Nanobody design against a MepB family protein

The target is a MepB family protein from Rhodococcus sp. KBS0724, or possibly one domain of it.

Target sequence: MSSSLPMNADGCTWSTPIPEPEGTVYRRAKTTPTKLGQFVTLWQRSDAGPIRPFDVSDGVELFVVEVYNEEQLGHFIFPVDALVRRGVVSTDFAGGKRAIRVYPPWVTPTSAQALKTQSWQLEFFRPTLCN

Starting nanobody: QVQLQESGGGLVQAGGSLRLSCAASGSISSFNSMDWDRQAPGKQRELVATINSPGLTYYADSVKGRFTISRDNAKNTVYLQMNSLKPEDTAVYYCNAFRITSSARIEYYWGQGTQVTVSS

Predicted complex (target, then binder):
């Protein structure tokens, strides 16, 4: 039924360092009452202008999105090029999104579009199982 | 039931190199991530290197620039190239992986470990 899992120094059964190189944006996603998955804002504040999506010229290399439920914790570690390909990070300030929905593995979307989104997002997922 | 087998450990002098292999009994393309951990005597297990499905890699600070994780999907094998080895790299090295199934479960896999000993 179950198997023994290795433990790290923090007592977690599976862990990886959260990358924090220069050019990393960290966000914690939020659960919303009416939709599956979690909501996360990914915008920049302009000095004199409105909120905008991140752009390639912002120099961000990684977007780390913490996700959770009552028992599980994990992170999506998105390289900027993955978010550009998916229209989340803009190029030359064209396109982009100020927020996205992320679908951790413990969520089962029912729509075809949400399943497609989860499929590519999960390629960048790392679980953390801590007590 | 995929099994992982490490090989390539041994005794090496400081400054030397070793290449560890982790052979899987099934396709590694189904894994979301494969990792190398290590545990030295009297110390806690630590993550050394990881490679995810798209090929993004992360390394512990203590090994950056000296170790390289790579994979060969055709051989179902993940490698750890360890260069400029130091006595403090002495440890048992473990290959680990996880997979997210279609039923939204996380399956974990681990090997038995291979000893690396770096003499001064």
């Amino acid at each position: 039924m179950s198997s023994s899992l290795p433990m790290n120094a923090d007592g977690c059964t599976w862990s990886t360092p959260i990358p924090e190189p220069e050019g990393t944006v960290y966000r914690r996603a939020k659960t919303t009452p009416t939709k599956l998955g979690q909501f996360v804002t990914l915008w920049q504040r302009s000095d004199a202008g409105p909120i905008r999506p991140f752009d390639v010229s912002d120099g961000v290399e990684l977007f780390v999105v913490e996700v959770y439920n009552e028992e599980q914790l994990g992170h999506f570690i998105f390289p900027v090029d993955a978010l550009v390909r998916r229209g989340v990070v803009s190029t030359d300030f064209a396109g982009g999104k100020r927020a996205i929905r992320v679908y951790p593995p413990w969520v089962t979307p029912t729509s075809a579009q949400a399943l497609k989104t989860q499929s590519w997002q999960l390629e960048f997922f790392r679980p953390t199982l801590c007590n | 039931q995929v099994q992982l087998q490490e090989s390539g450990g041994g005794l090496v002098q400081a400054g030397g190199s070793l290449r560890l292999s982790c052979a899987a009994s099934g396709s590694i393309s189904s894994f979301n991530s494969m990792d190398w951990d290590r545990q030295a005597p009297g110390k806690q297990r630590e993550l050394v290197a990881t490679i995810n499905s798209p090929g993004l890699t992360y390394y512990a600070d203590s090994v950056k620039g000296r170790f390289t994780i790579s994979r060969d999907n055709a051989k179902n094998t993940v490698y750890l190239q360890m260069n400029s080895l130091k006595p403090e790299d002495t440890a048992v090295y473990y290959c680990n992986a996880f997979r997210i199934t279609s039923s939204a479960r996380i399956e974990y896999y681990w090997g038995q470990g291979t000893q690396v000993t770096v003499s001064s």

Numbering runs sequentially along each chain, without an antibody numbering scheme. The site spans a target helix (L122, E123, F124), strands (including L62, I77, R126, P127) and loops (including P6, W14, P17). The nanobody's CDR loops and part of its framework cover this surface. Every structure and effect on binding described here comes from computation, not experiment. Each step makes substitutions in the working design, the best nanobody so far, and is compared with it.

1. Q: What does S53->R do in CDR2? A: Predicted binding is improved. S53 has no consistent partner, whereas arginine lies along target E123 and forms a salt bridge with it. The pose shifts, separating binder Q44 from target A9 and binder Y108 from target W14, but the charge pair presumably outweighs this. R53 joins the working design.

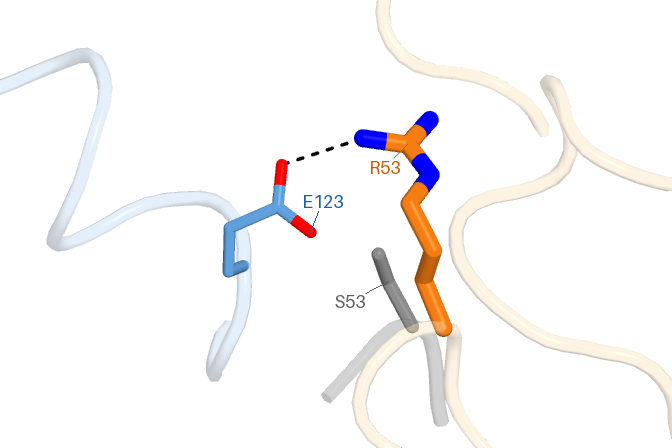
S53->R beside target E123, with the old side chain gray, the new one orange and target residues blue. Throughout, dashed lines are the polar contacts of just the one model drawn; the text counts only contacts that most of the models share.

2. Q: How does P54->A/L56->E fare in the same loop? A: Predicted affinity falls. P54 rests against target E123, which alanine only grazes. L56 touches target P79 and F124, while glutamate keeps just F124, and the pose moves. Lost nonpolar contact is a plausible cause, though neither substitution can be singled out.

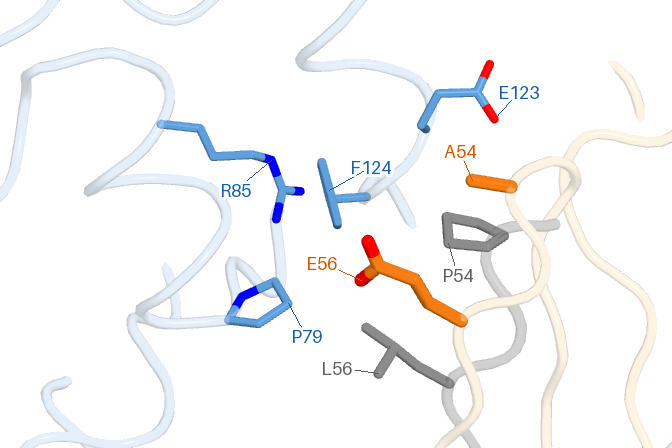
P54->A/L56->E with target P79, R85, E123 and F124.

3. Q: What follows from Y108->R in CDR3? A: Predicted binding is much weaker. The tyrosine ring sits against target P127 and L129, and with arginine no reliable complex emerges. This design may depend on the ring's nonpolar contact, but there is no trustworthy pose to confirm that.

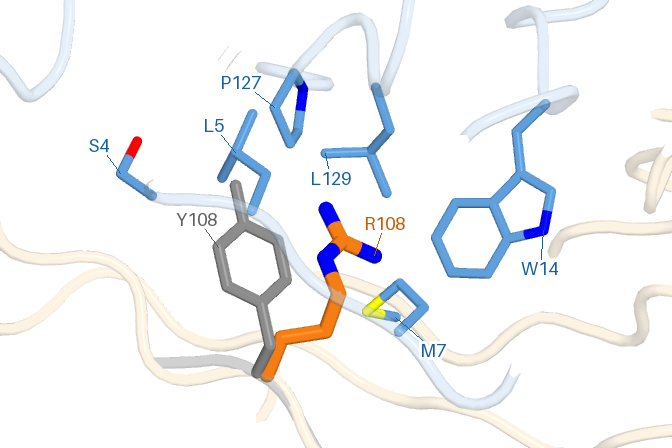
Y108->R, overlaid on the working design's pose, near target W14, P127 and L129.

4. Q: And D35->Y/N52->L, across CDR1 and CDR2? A: The nanobody is predicted to bind far worse, and its placement becomes uncertain. D35 forms a salt bridge with target R126, while N52 only brushes target E123 and F124. Tyrosine cannot supply the negative charge, a likely cost, although leucine may contribute too.

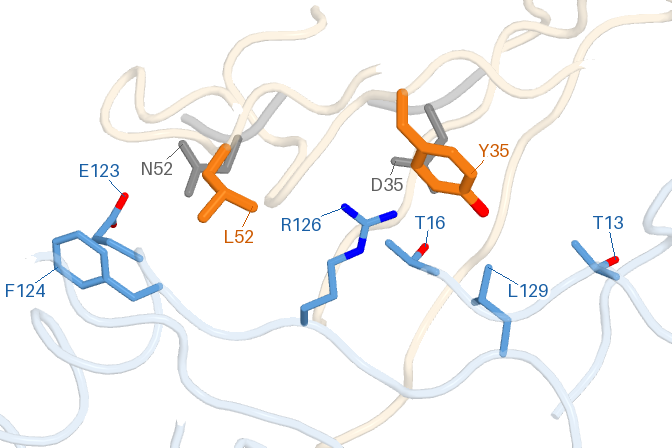
D35->Y/N52->L with target E123, F124 and R126.

5. Q: What happens with I100->V in CDR3? A: Predicted affinity falls sharply. I100 nestles against target P105 and L122, and the valine variant has no dependable pose. Valine is just one carbon smaller, so a close fit may matter, but the contacts alone do not explain so large an effect.

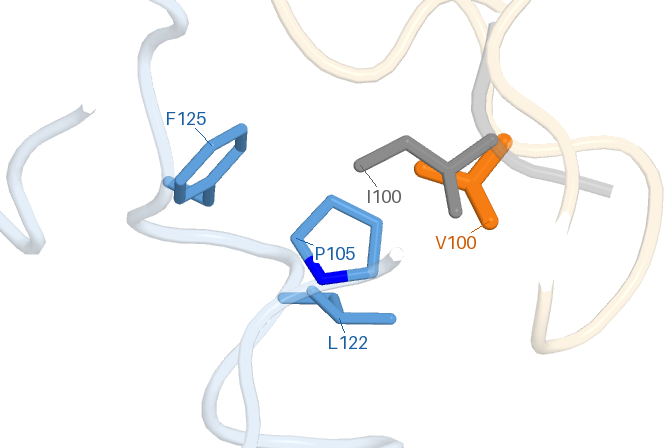
I100->V with target P105, L122 and F125.

6. Q: What does P54->F bring to CDR2? A: It is expected to hurt. Phenylalanine keeps proline's contact with target E123 and adds target F124. However, binder R53 loses its salt bridge, binder Y58 leaves target I77, and binder I100 leaves target P105. The larger ring seems to gain locally at its neighbors' expense.

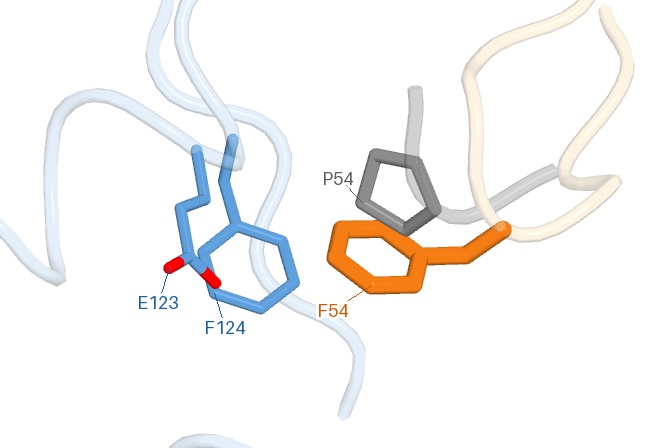
P54->F with target E123 and F124.

7. Q: How about R53->S/P54->F? A: Predicted binding is greatly reduced. The pose shifts, F54 again meets target E123 and F124, and serine offers E123 a hydrogen bond in place of arginine's salt bridge and packing. The drop exceeds that of P54->F alone, suggesting that arginine is preferable even beside phenylalanine.

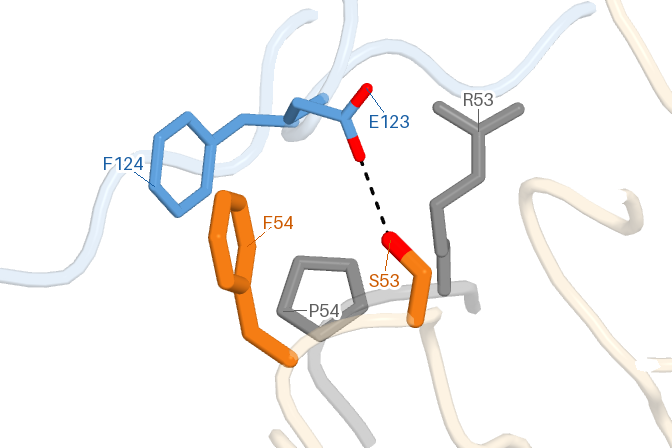
R53->S/P54->F with target E123 and F124.

8. Q: What is the effect of S33->R in CDR1? A: Predicted binding is far weaker, with no credible arrangement of the complex. The small serine hydrogen-bonds to target R126. Arginine would put bulk and positive charge beside that positive residue, so crowding and repulsion are reasonable suspects.

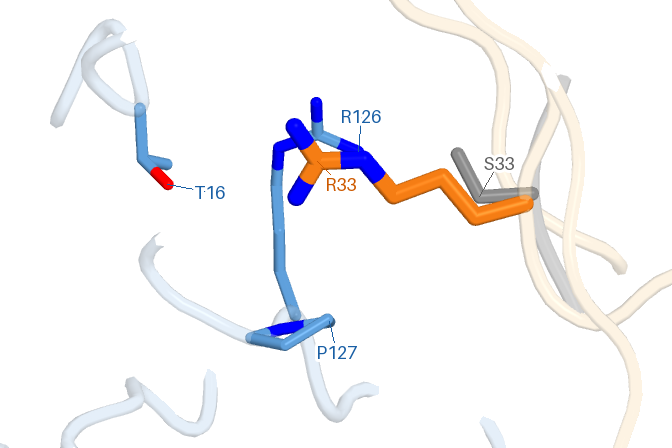
S33->R, overlaid on the working design's pose, near target T16, R126 and P127.

9. Q: Where does D35->R/Y108->W lead? A: This variant is predicted to bind worse, and in a different pose. Position 35 abandons its salt bridge to target R126 for one to target E123, plus a hydrogen bond to the backbone of target S119. Position 108 moves from target P127 and L129 to L122. Charge reversal may drive the relocation, but the two effects cannot be separated.

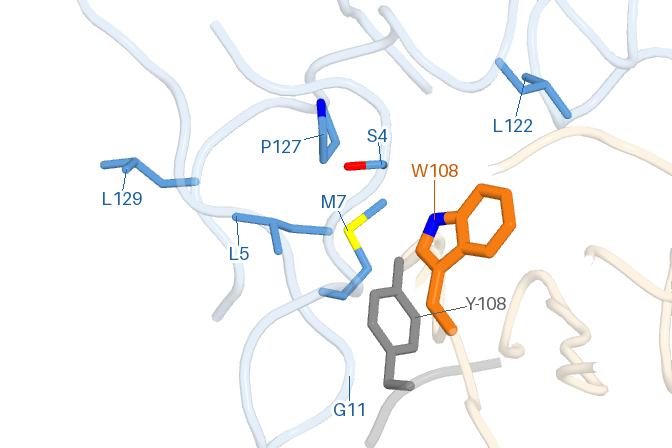
Y108->W with target residues including L122, P127 and L129.

10. Q: What comes of T50->W/A104->F, in CDR2 and CDR3? A: Predicted affinity rises substantially. T50 hydrogen-bonds to target R126; tryptophan instead lies against both R126 and target I77. A104 only skims target P105, W106 and T108, while phenylalanine settles against T108. The pose shifts and binder Y58 loses I77. The rings probably bury more surface, and tryptophan suits an arginine partner, but the credit belongs to the pair. Both enter the working design.

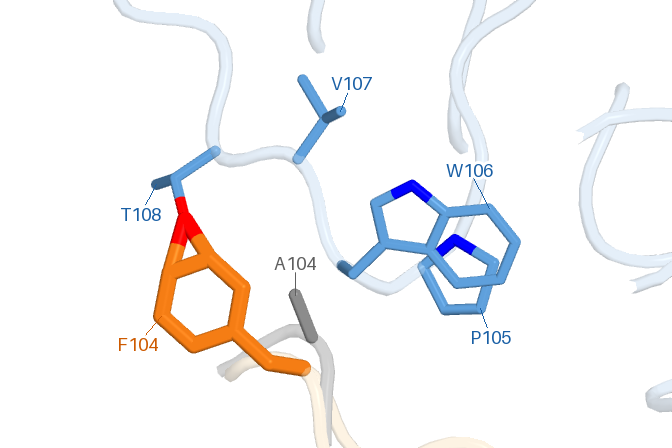
A104->F with target P105, W106, V107 and T108.

11. Q: What results from R53->K/I100->H? A: Predicted binding is strongly reduced. Lysine touches target E123 without forming arginine's salt bridge. Histidine keeps isoleucine's contacts with target L122 and F125 and adds P105, while binder F98 and Y108 gain target W14. The missing charge pair, or a polar ring among nonpolar partners, could outweigh these additions.

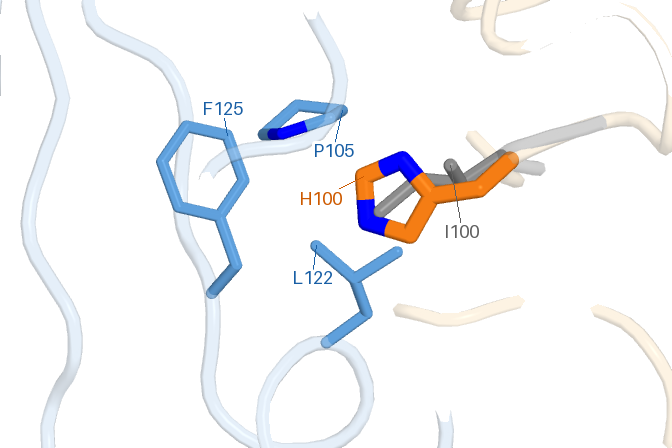
I100->H with target P105, L122 and F125.

12. Q: How does Y58->K perform in CDR2? A: It is expected to hurt badly. Y58 now leans on target P19, and the lysine variant cannot be placed with confidence. Aromatic rings pair well with proline, an interaction that a flexible, charged chain probably cannot replace.

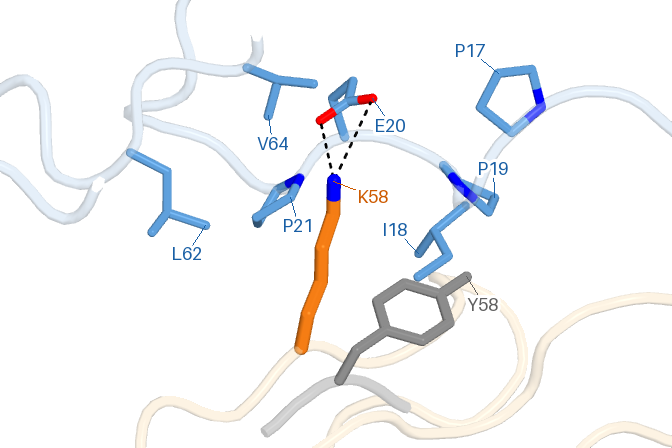
Y58->K amid target residues including P17, P19 and L62.

13. Q: What does Y108->R do in the present working design? A: Predicted binding is essentially unchanged. Arginine keeps target L129 but gives up P127, and binder N32 gains a hydrogen bond to the backbone of target L122. The contrast with step 3 suggests that W50 and F104 together make the ring less necessary. Y108 stays.

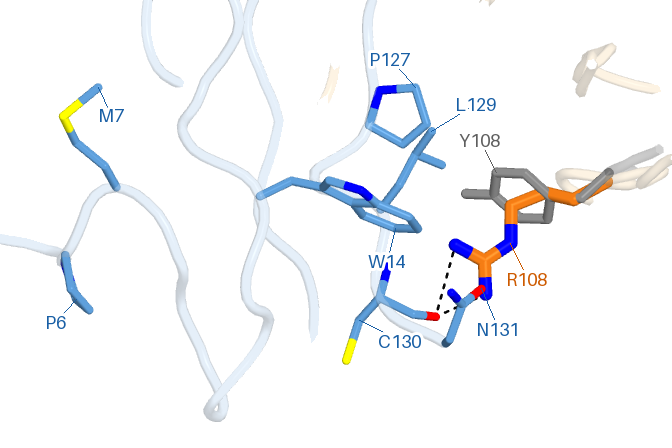
Y108->R near target W14, P127 and L129.

14. Q: What about F98->Q in CDR3? A: Predicted affinity drops steeply. Phenylalanine covers target R126 and P127, whereas glutamine retains only P127. The pose shifts and binder R53 loses its salt bridge. Binder N32 gains a hydrogen bond to the target L122 backbone and binder Y58 reaches target P17, but these apparently cannot replace a flat ring against R126.

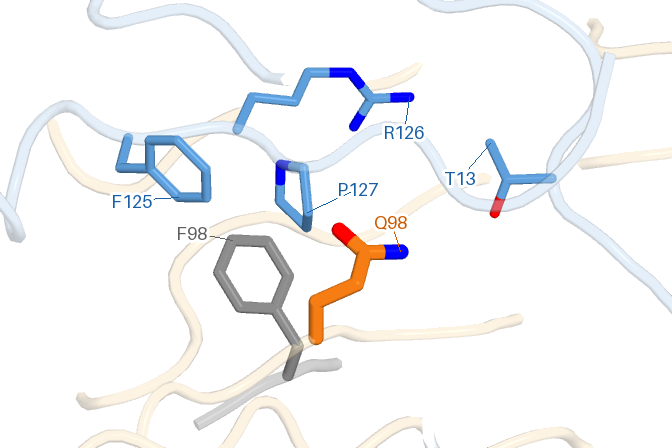
F98->Q with target T13, F125, R126 and P127.

15. Q: What does F104->L change? A: Predicted binding is stronger. Position 104 trades target T108 for Q118 in the helix. Elsewhere, binder D35 and F98 gain target W14, and binder Q44 regains target A9. The smaller leucine may let the whole interface seat more closely. L104 is carried forward.

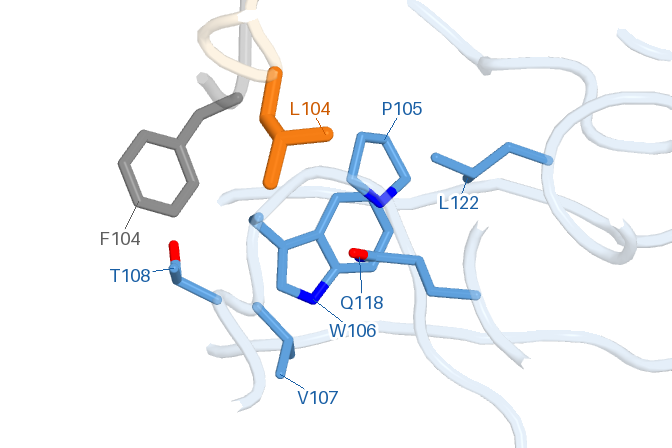
F104->L with target residues including T108, Q118 and L122.

16. Q: What happens with L104->Y? A: The variant is predicted to bind much worse. Leucine rests against target Q118, while tyrosine yields no convincing pose. Since phenylalanine was accommodated here, the ring alone is an incomplete explanation; the hydroxyl may add awkward length or polarity.

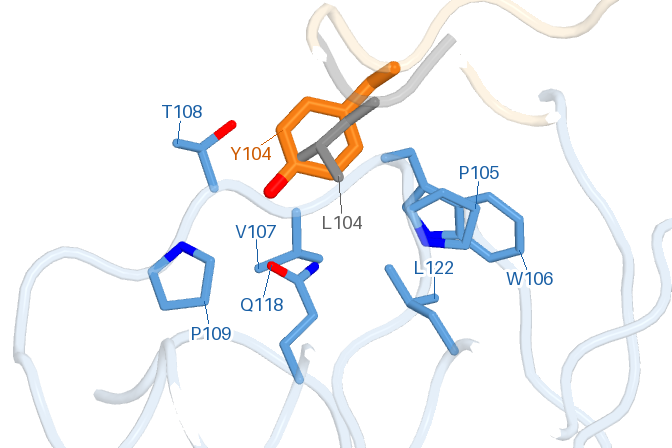
L104->Y, overlaid on the working design's pose, near target T108, Q118 and L122.

The best design overall comes from step 15 and carries T50->W/S53->R/A104->L. Its modelled interface is confident, and it is predicted to bind far better than the starting nanobody.

Final nanobody: QVQLQESGGGLVQAGGSLRLSCAASGSISSFNSMDWDRQAPGKQRELVAWINRPGLTYYADSVKGRFTISRDNAKNTVYLQMNSLKPEDTAVYYCNAFRITSSLRIEYYWGQGTQVTVSS

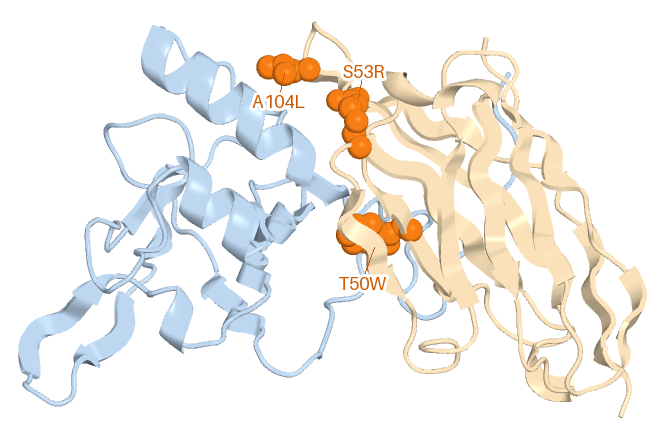
The final complex, with the target pale blue, the binder pale orange and side chains that differ from the start as orange spheres.

What does this target want from a binder? The predictions favor surrounding target R126 with a small hydrogen-bonding S33, an acidic D35 and aromatic W50 and F98, while binder R53 pairs with target E123. They also favor nonpolar contact: binder P54 at target E123 and F124, L56 at L62 and P79, Y58 at P17 and P19, I100 at L122 and F125, and L104 at Q118. Binder Y108 covers target W14, P127 and L129, though its importance depends on the rest of the design. The evidence for binder D35, W50 and L56 comes only from paired substitutions.

The predictions argue against positive charge at binder positions 33 and 35, a bulky ring at 54, lysine at 58, glutamine at 98, a shorter side chain at 100 and tyrosine at 104. They give little reward for extra contacts that come at the cost of the salt bridges to target E123 and R126.